Engineer: The target is Zgc:153993, from Eupercaria: DVVDDPILEQGAVVLRGYVIERIHVEQPSLHVSSEDLGGRSEEQRDPQTKEVVEQLLKIADDLNRNAEFQHLVSQVQGNCAQDVFMQVARSIFADGINWGRVVALFHLAYRLILKALTTNHLENIRTVIGWVLQVIREQLYSWLVQQGGWAGVIQRFARWRVAAVVASVLLVGMFVYYRRTR

The starting minibinder is: PPPMSLADQARLLSLLRELFAALRRRERRRRRGGDGVEEAEREYRRAEREFMPFFREFLRRMEEARRRDFGL

Backbone model:
């Protein structure tokens, strides 16, 4: 049942959290709450939810300098119809699913929700969230189950941070090595 | 999955440490001369052969996995 589906319920909560935090950074004069996005007032208090949102935002920061990401985001217009949104979503996942592509979907939704907020079309917010939940159900669900739900992003990113630290130590070490031998 | 196990990553750091140690021993023996120079050269080349390919493979796997997990 949809009501009892934790992946879809948490997906909506995580999306709202992503949007709120992105707005806080990019439009700081615009104060947005969970209720403004159709959610519950205390849903963002959950520590796991906060950590998932934090990891998704960090992935978005890494993608910010990516030209493909910027191009993909620029395809979105504020008056996007459902069929256009779903077509772009299919394009995002055409070559497979990963957390970077999930963040791309969320950022696409963020831009549409921001437009809805700034033009006072609040019904469009629920509509866009519904479109994202449809993508999750139709294209991402089995993959998210395989990841262990939304919390899977926490462990995946943490493992990459460890590897990145090791790589940094090795690269600095090799740089020092080559300077000493030249 | 991660590019390599945590054990493999720790081994890489250990091999880097051994490479620097072998380099220091080689330079000291070259300055001093005598019986130990040839052995120090062999130890250095062995340390380099163990480290460099493993390091390159780690970086290759890291880049490949990063693109797979987080890339567009």
């Amino acid at each position: 049942d949809v009501v009892d589906d934790p992946i879809l319920e948490q997906g909506a909560v995580v999306l709202r959290g992503y949007v709120i935090e992105r707005i806080h950074v990019e439009q700081p004069s615009l104060h947005v709450s969970s209720e403004d996005l159709g959610g519950r007032s205390e849903e963002q208090r959950d520590p796991q939810t906060k950590e998932v949102v934090e990891q998704l935002l960090k992935i978005a920061d890494d993608l910010n300098r990516n030209a493909e990401f910027q191009h993909l985001v620029s395809q979105v217009q504020g008056n996007c119809a459902q069929d256009v949104f779903m077509q772009v979503a299919r394009s995002i996942f055409a070559d497979g699913i990963n957390w970077g592509r999930v963040v791309a979907l969320f950022h696409l939704a963020y831009r549409l929700i921001l437009k809805a907020l700034t033009t006072n079309h609040l019904e469009n917010i629920r509509t866009v969230i519904g479109w994202v939940l449809q993508v999750i159900r139709e294209q991402l669900y089995s993959w998210l189950v395989q990841q262990g739900g939304w919390a899977g992003v926490i462990q995946r990113f943490a493992r990459w941070r460890v590897a990145a630290v090791v790589a940094s130590v090795l690269l600095v070490g090799m740089f020092v090595y080559y300077r000493r031998t030249r | 999955p991660p590019p390599m196990s945590l054990a493999d990553q720790a081994r890489l750091l250990s091999l880097l440490r051994e490479l620097f140690a072998a380099l220091r021993r080689r330079e000291r023996r070259r300055r001093r001369g005598g019986d130990g120079v040839e052995e120090a050269e062999r130890e250095y080349r062995r340390a380099e052969r163990e480290f460099m390919p493993f390091f390159r493979e780690f970086l290759r796997r890291m880049e490949e996995a990063r693109r797979r997990d987080f890339g567009l």

Analyst: All structures and binding outcomes here are computed predictions, not laboratory measurements.

Engineer: What happens with binder mutations L13V and R24L?

Analyst: L13 rests against target V166, V169 and L170, while R24 lies near the target's like-charged R180. Predicted affinity is lower, with no reliable pose. Shortening the leucine may cost more than relieving the repulsion gains, but the effects aren't separated.

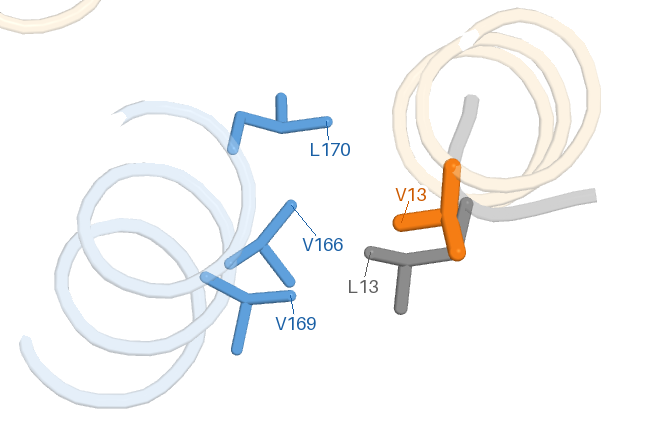
Binder L13V beside target V166, V169 and L170, with the old side chain gray, the new orange and the target blue. The close-ups each come from a single predicted structure, whose polar contacts are dashed; a bond that most other predictions lack is treated as absent in the text.

Engineer: What about M62A, in the binder's second helix?

Analyst: M62 covers target W160, A163, A164 and A167. The mutation is predicted to destabilize the complex. Its placement is uncertain, but alanine is probably too small to fill that patch.

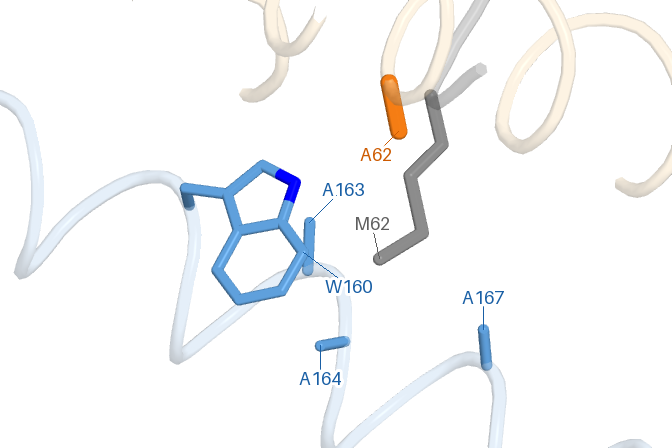
Binder M62A with target W160, A163, A164 and A167.

Engineer: And M62A together with F55L?

Analyst: Besides M62's patch, this involves target L170 and M174, which F55 touches. By the model, the variant is less likely to bind than the start. No clear pose emerges; lost hydrophobic bulk is plausible, though F55L's share is unknown.

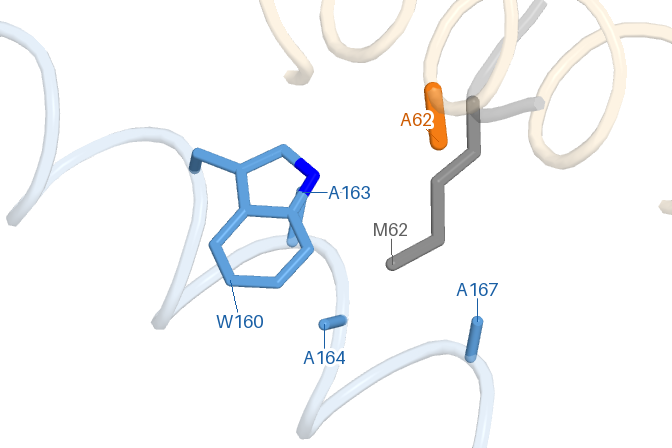
Binder M62A among target W160, A163, A164 and A167.

Engineer: How do M52Y and L59E fare?

Analyst: M52 meets target M174 and Y177, and L59 grazes target A167 and L171. The pair is expected to reduce affinity. The new contacts are unresolved, but either a bulky ring or a charge beside nonpolar residues could be responsible.

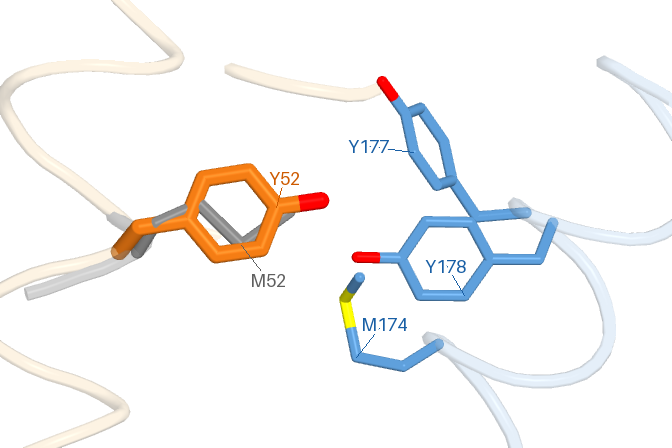
Binder M52Y, overlaid on the earlier pose, near target M174, Y177 and Y178.

Engineer: What about D69S and F70L, at the second helix's end?

Analyst: D69 forms a salt bridge with target R156 and hydrogen bonds with target W160 and the W99 backbone. F70 nestles among target I59, W99, R156, F157 and W160. Predicted affinity is far lower, without a dependable pose. Losing both the charge pair and the aromatic packing probably removes an anchor.

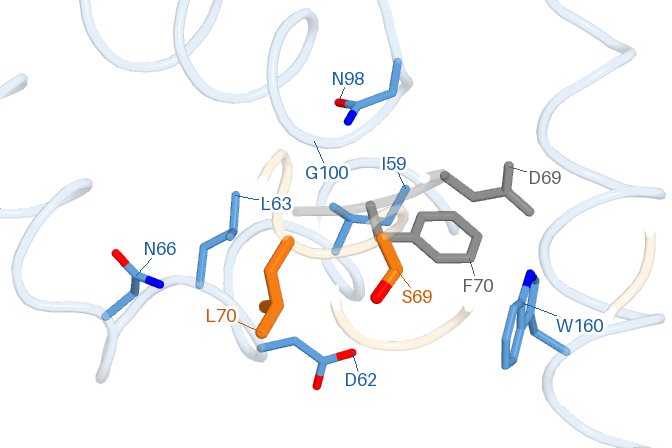
Binder D69S and F70L, overlaid on the earlier pose, near target I59, N98, G100 and W160.

Engineer: What does M62V do?

Analyst: It replaces the methionine over target W160, A163, A164 and A167, and predicted affinity is about unchanged. Valine keeps all but A167 and adds a backbone hydrogen bond to W160, while contacts shift elsewhere. It apparently supplies enough bulk where alanine doesn't. The start remains the best design so far.

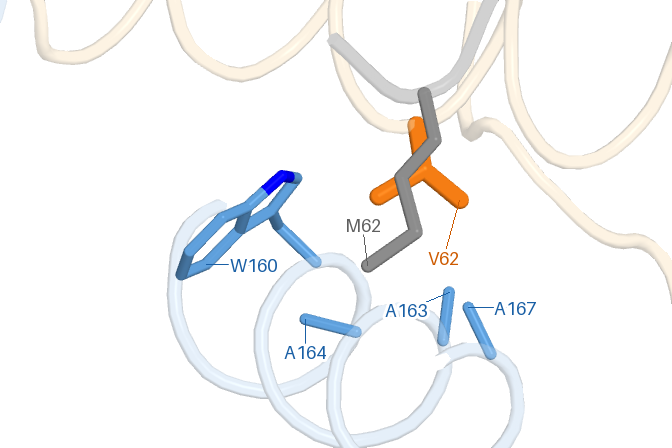
Binder M62V facing target W160, A163, A164 and A167.

Engineer: And F20D, in the first helix?

Analyst: F20 lies across target G173, V176 and Y177. This step is predicted to destabilize the complex. The arrangement is uncertain, but a small, charged aspartate probably cannot replace a ring covering the flat spot at glycine.

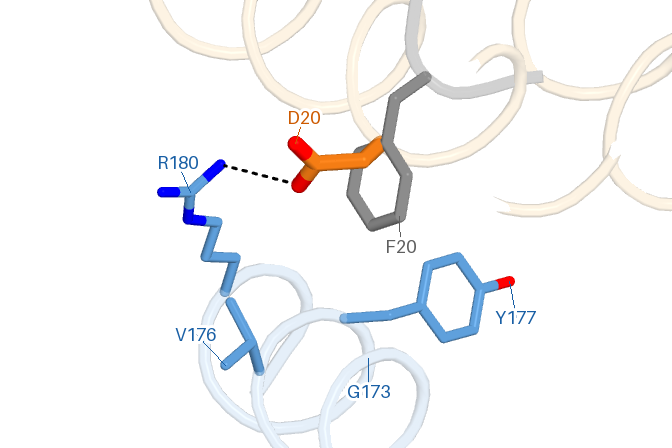
Binder F20D with target G173, V176, Y177 and R180.

Engineer: What about P3R and G71W, in the terminal loops?

Analyst: P3 touches target W160 and A163, and G71 makes a backbone hydrogen bond to target N98. The model finds this variant far less likely to bind and cannot place it reliably. Tryptophan may crowd the tail, or arginine may spoil proline's nonpolar contact.

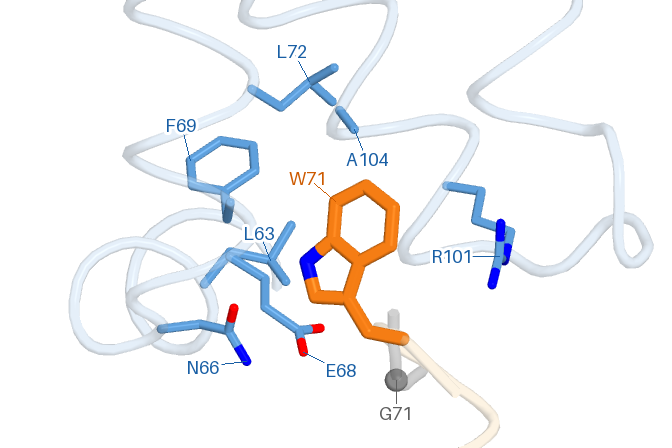
Binder G71W near target L63, N66, F69 and R101.

Engineer: How about L59W with L72H?

Analyst: L59 skims target A167 and L171; binder L72 contacts target E68, F69 and R101. Expected affinity stays about level, so neither is kept. Tryptophan packs more fully on A167 and L171. Histidine trades leucine's packing for a hydrogen bond to target N66, retaining the backbone bond to R101. Gains and losses may cancel.

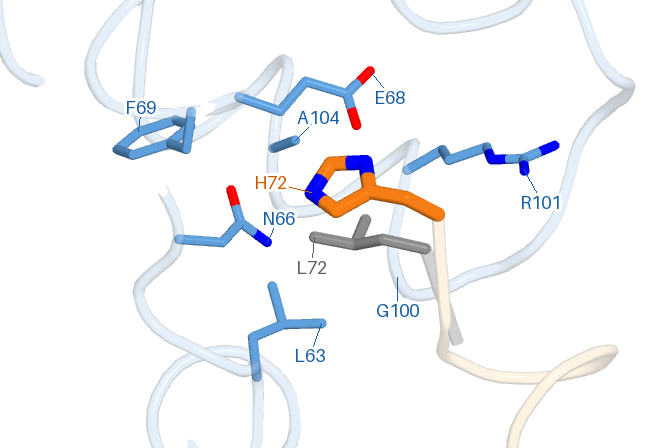
Binder L72H beside target N66, E68, F69 and R101.

Engineer: And F51L with L72M?

Analyst: F51 sits on target L170 and M174, and binder L72 on target E68, F69 and R101. Predicted affinity is lower. With no trustworthy pose, the lost ring and the more flexible terminal side chain are both possible causes.

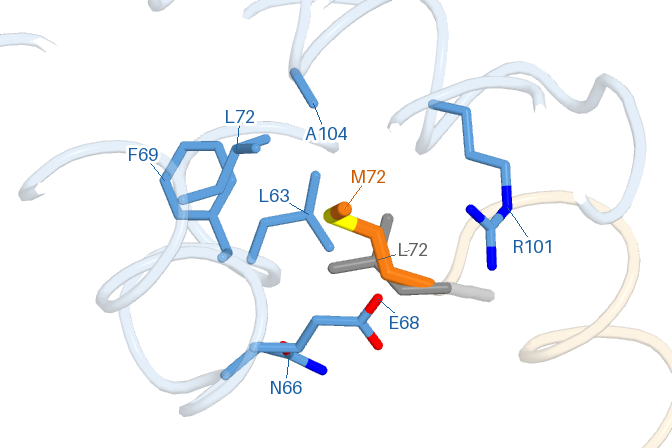
Binder L72M near target L63, E68, F69 and R101.

Engineer: What follows from L16D and F70M?

Analyst: L16 touches target L170, and F70 fills the pocket around target W99 and F157. Together they are predicted to destabilize the complex greatly. The geometry is unresolved, but burying a charge and removing an aromatic ring could both hurt.

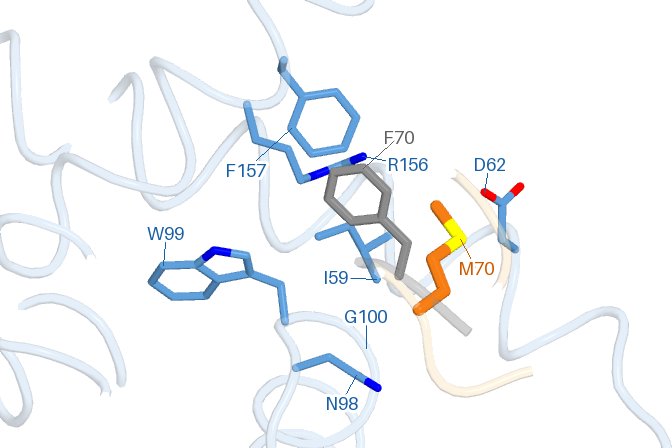
Binder F70M among target I59, W99, R156 and F157.

Engineer: What about Q9D alone?

Analyst: Q9, in the first helix, leans on target V166. The mutation is expected to reduce affinity. No firm pose results; a shorter, charged side chain probably suits that valine poorly.

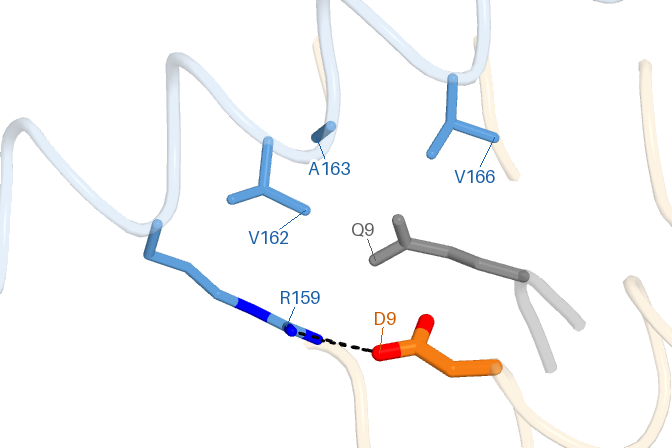
Binder Q9D with target R159, V162, A163 and V166.

Engineer: And E18Q with F54M, one in each helix?

Analyst: Neither original residue touches the target steadily. Predicted affinity is higher, making this the best design so far. The replacements also lack steady contacts, while binder F58 gains target A163 and binder L23 loses target Y177. These contacts don't explain the gain.

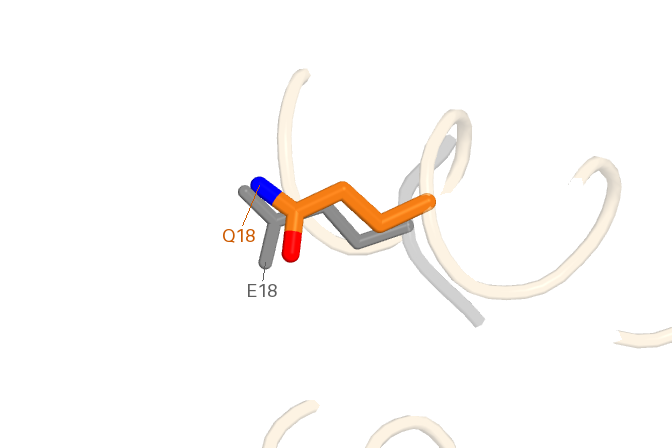
Binder E18Q, with no target residue close enough to draw.

Engineer: On that background, what do R32S and Y44F do?

Analyst: R32 has no steady target contact; Y44, in the second helix, packs against and hydrogen bonds to target Y177. The pair is predicted to stabilize the complex, and both carry forward. F44 keeps the packing without the bond, suggesting the hydroxyl is dispensable, though either mutation could supply the gain.

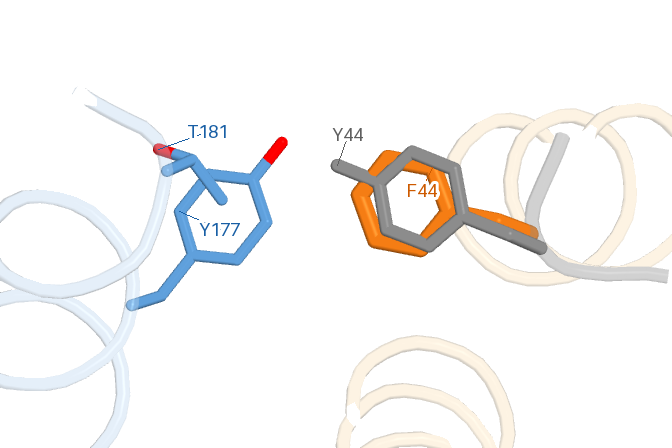
Binder Y44F beside target Y177 and T181.

Engineer: How does D69V compare?

Analyst: D69 pairs with target R156 and bonds backbone to backbone with target W99. By the model, this variant is less likely to bind than the best design so far. Valine still touches R156, but the backbone bond moves to target G100. The missing salt bridge likely matters.

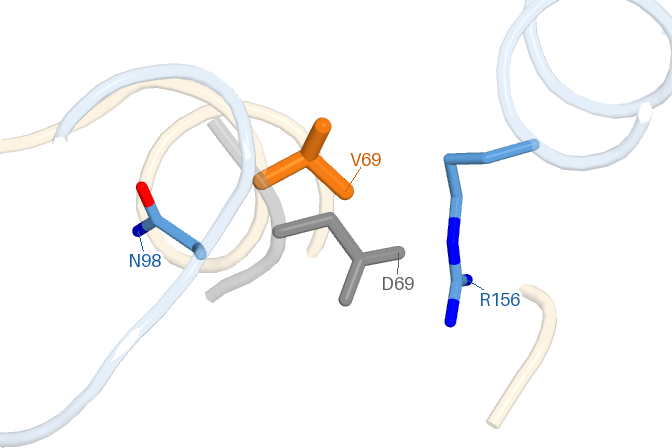
Binder D69V with target N98 and R156.

Engineer: What about F44L?

Analyst: F44 rests on target Y177. This step is expected to enhance affinity and is kept. Leucine holds that contact, and binder L23 and E48 now reach Y177 as binder M52 leaves it. A smaller side chain may let the helices close around the ring better.

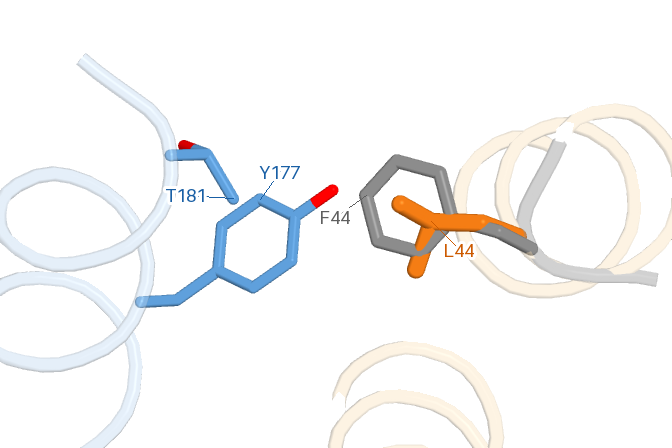
Binder F44L near target Y177 and T181.

Engineer: And L19K with F70I?

Analyst: L19 touches target Y177; F70 contacts target I59, W99, R156, F157 and W160. Predicted affinity is far lower. Lysine still meets Y177, but binder E48 no longer does. Isoleucine swaps W99 and R156 for target D62 and G100. Binder R66 gains a salt bridge to D62, while binder R68 approaches the like-charged R156. Poorer pocket filling is plausible, though lysine's charge may contribute.

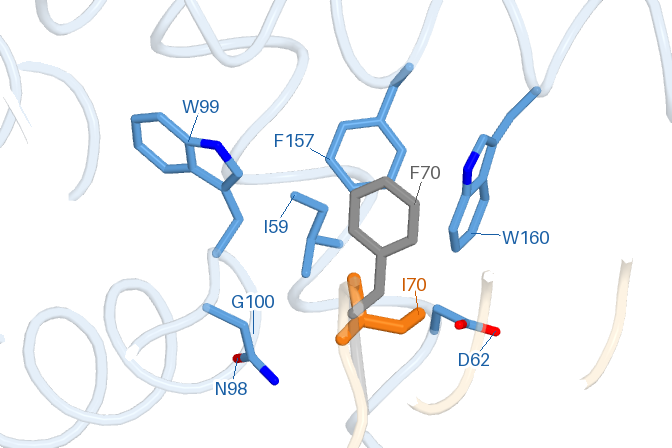
Binder F70I among target I59, D62, W99, G100, F157 and W160.

Engineer: What does L44Y do?

Analyst: L44 lies against target Y177. The mutation is predicted to destabilize the complex markedly. Tyrosine's hydrogen bond returns, as does binder M52's contact with Y177, but binder L23 and E48 lose that ring. Target R180 loses a salt bridge with binder E27 and again has binder R24 nearby. The bond seemingly cannot repay the disturbed packing and charges.

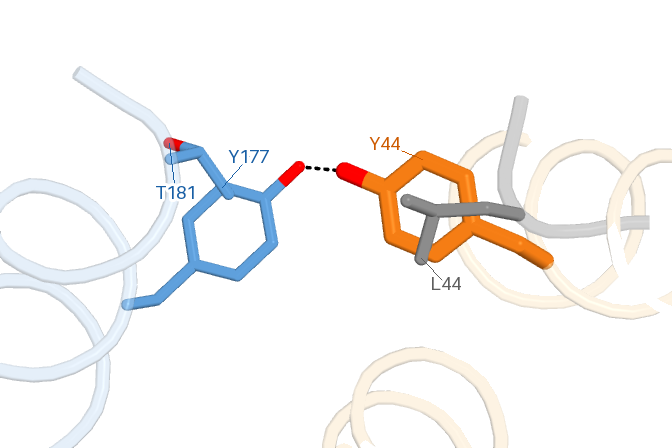
Binder L44Y facing target Y177 and T181.

Engineer: Which design is best overall?

Analyst: The one carrying E18Q, R32S, Y44L and F54M, with a confidently modelled interface and far higher predicted affinity than the start: PPPMSLADQARLLSLLRQLFAALRRRERRRRSGGDGVEEAERELRRAEREFMPMFREFLRRMEEARRRDFGL

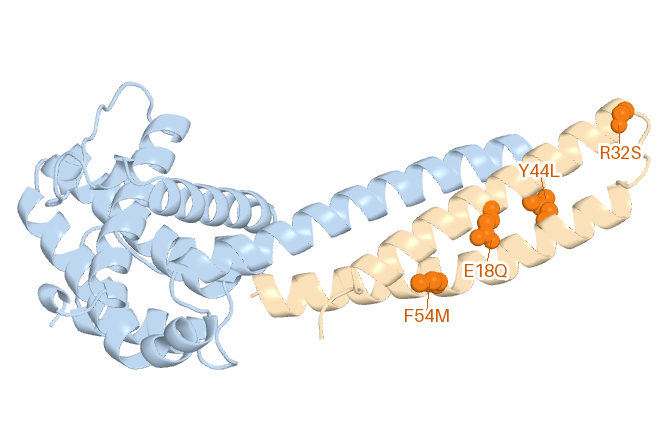
The final complex, with the target pale blue, the binder pale orange and side chains differing from the start as orange spheres.

Engineer: What does this target want from a binder?

Analyst: The predictions favor a hydrophobic face along the target helix from W160 to T181. Binder L13, L16, F51, F55 and F58 surround target L170, while binder L19, F20 and L23 meet target Y177. Of those, only F20 is changed on its own. Binder position 44 does best with leucine, ahead of either aromatic tried, and position 62 accepts methionine or valine over alanine.

Near the binder's tail, they favor aspartate at 69 opposite target R156 and phenylalanine at 70 in the aromatic pocket. Every variant replacing F70 has far lower predicted affinity, although each carries a second mutation. They also favor keeping aspartate out of binder positions 9 and 20, which meet nonpolar surface, and avoiding a hydrogen bond at 44 that comes at the expense of neighboring packing.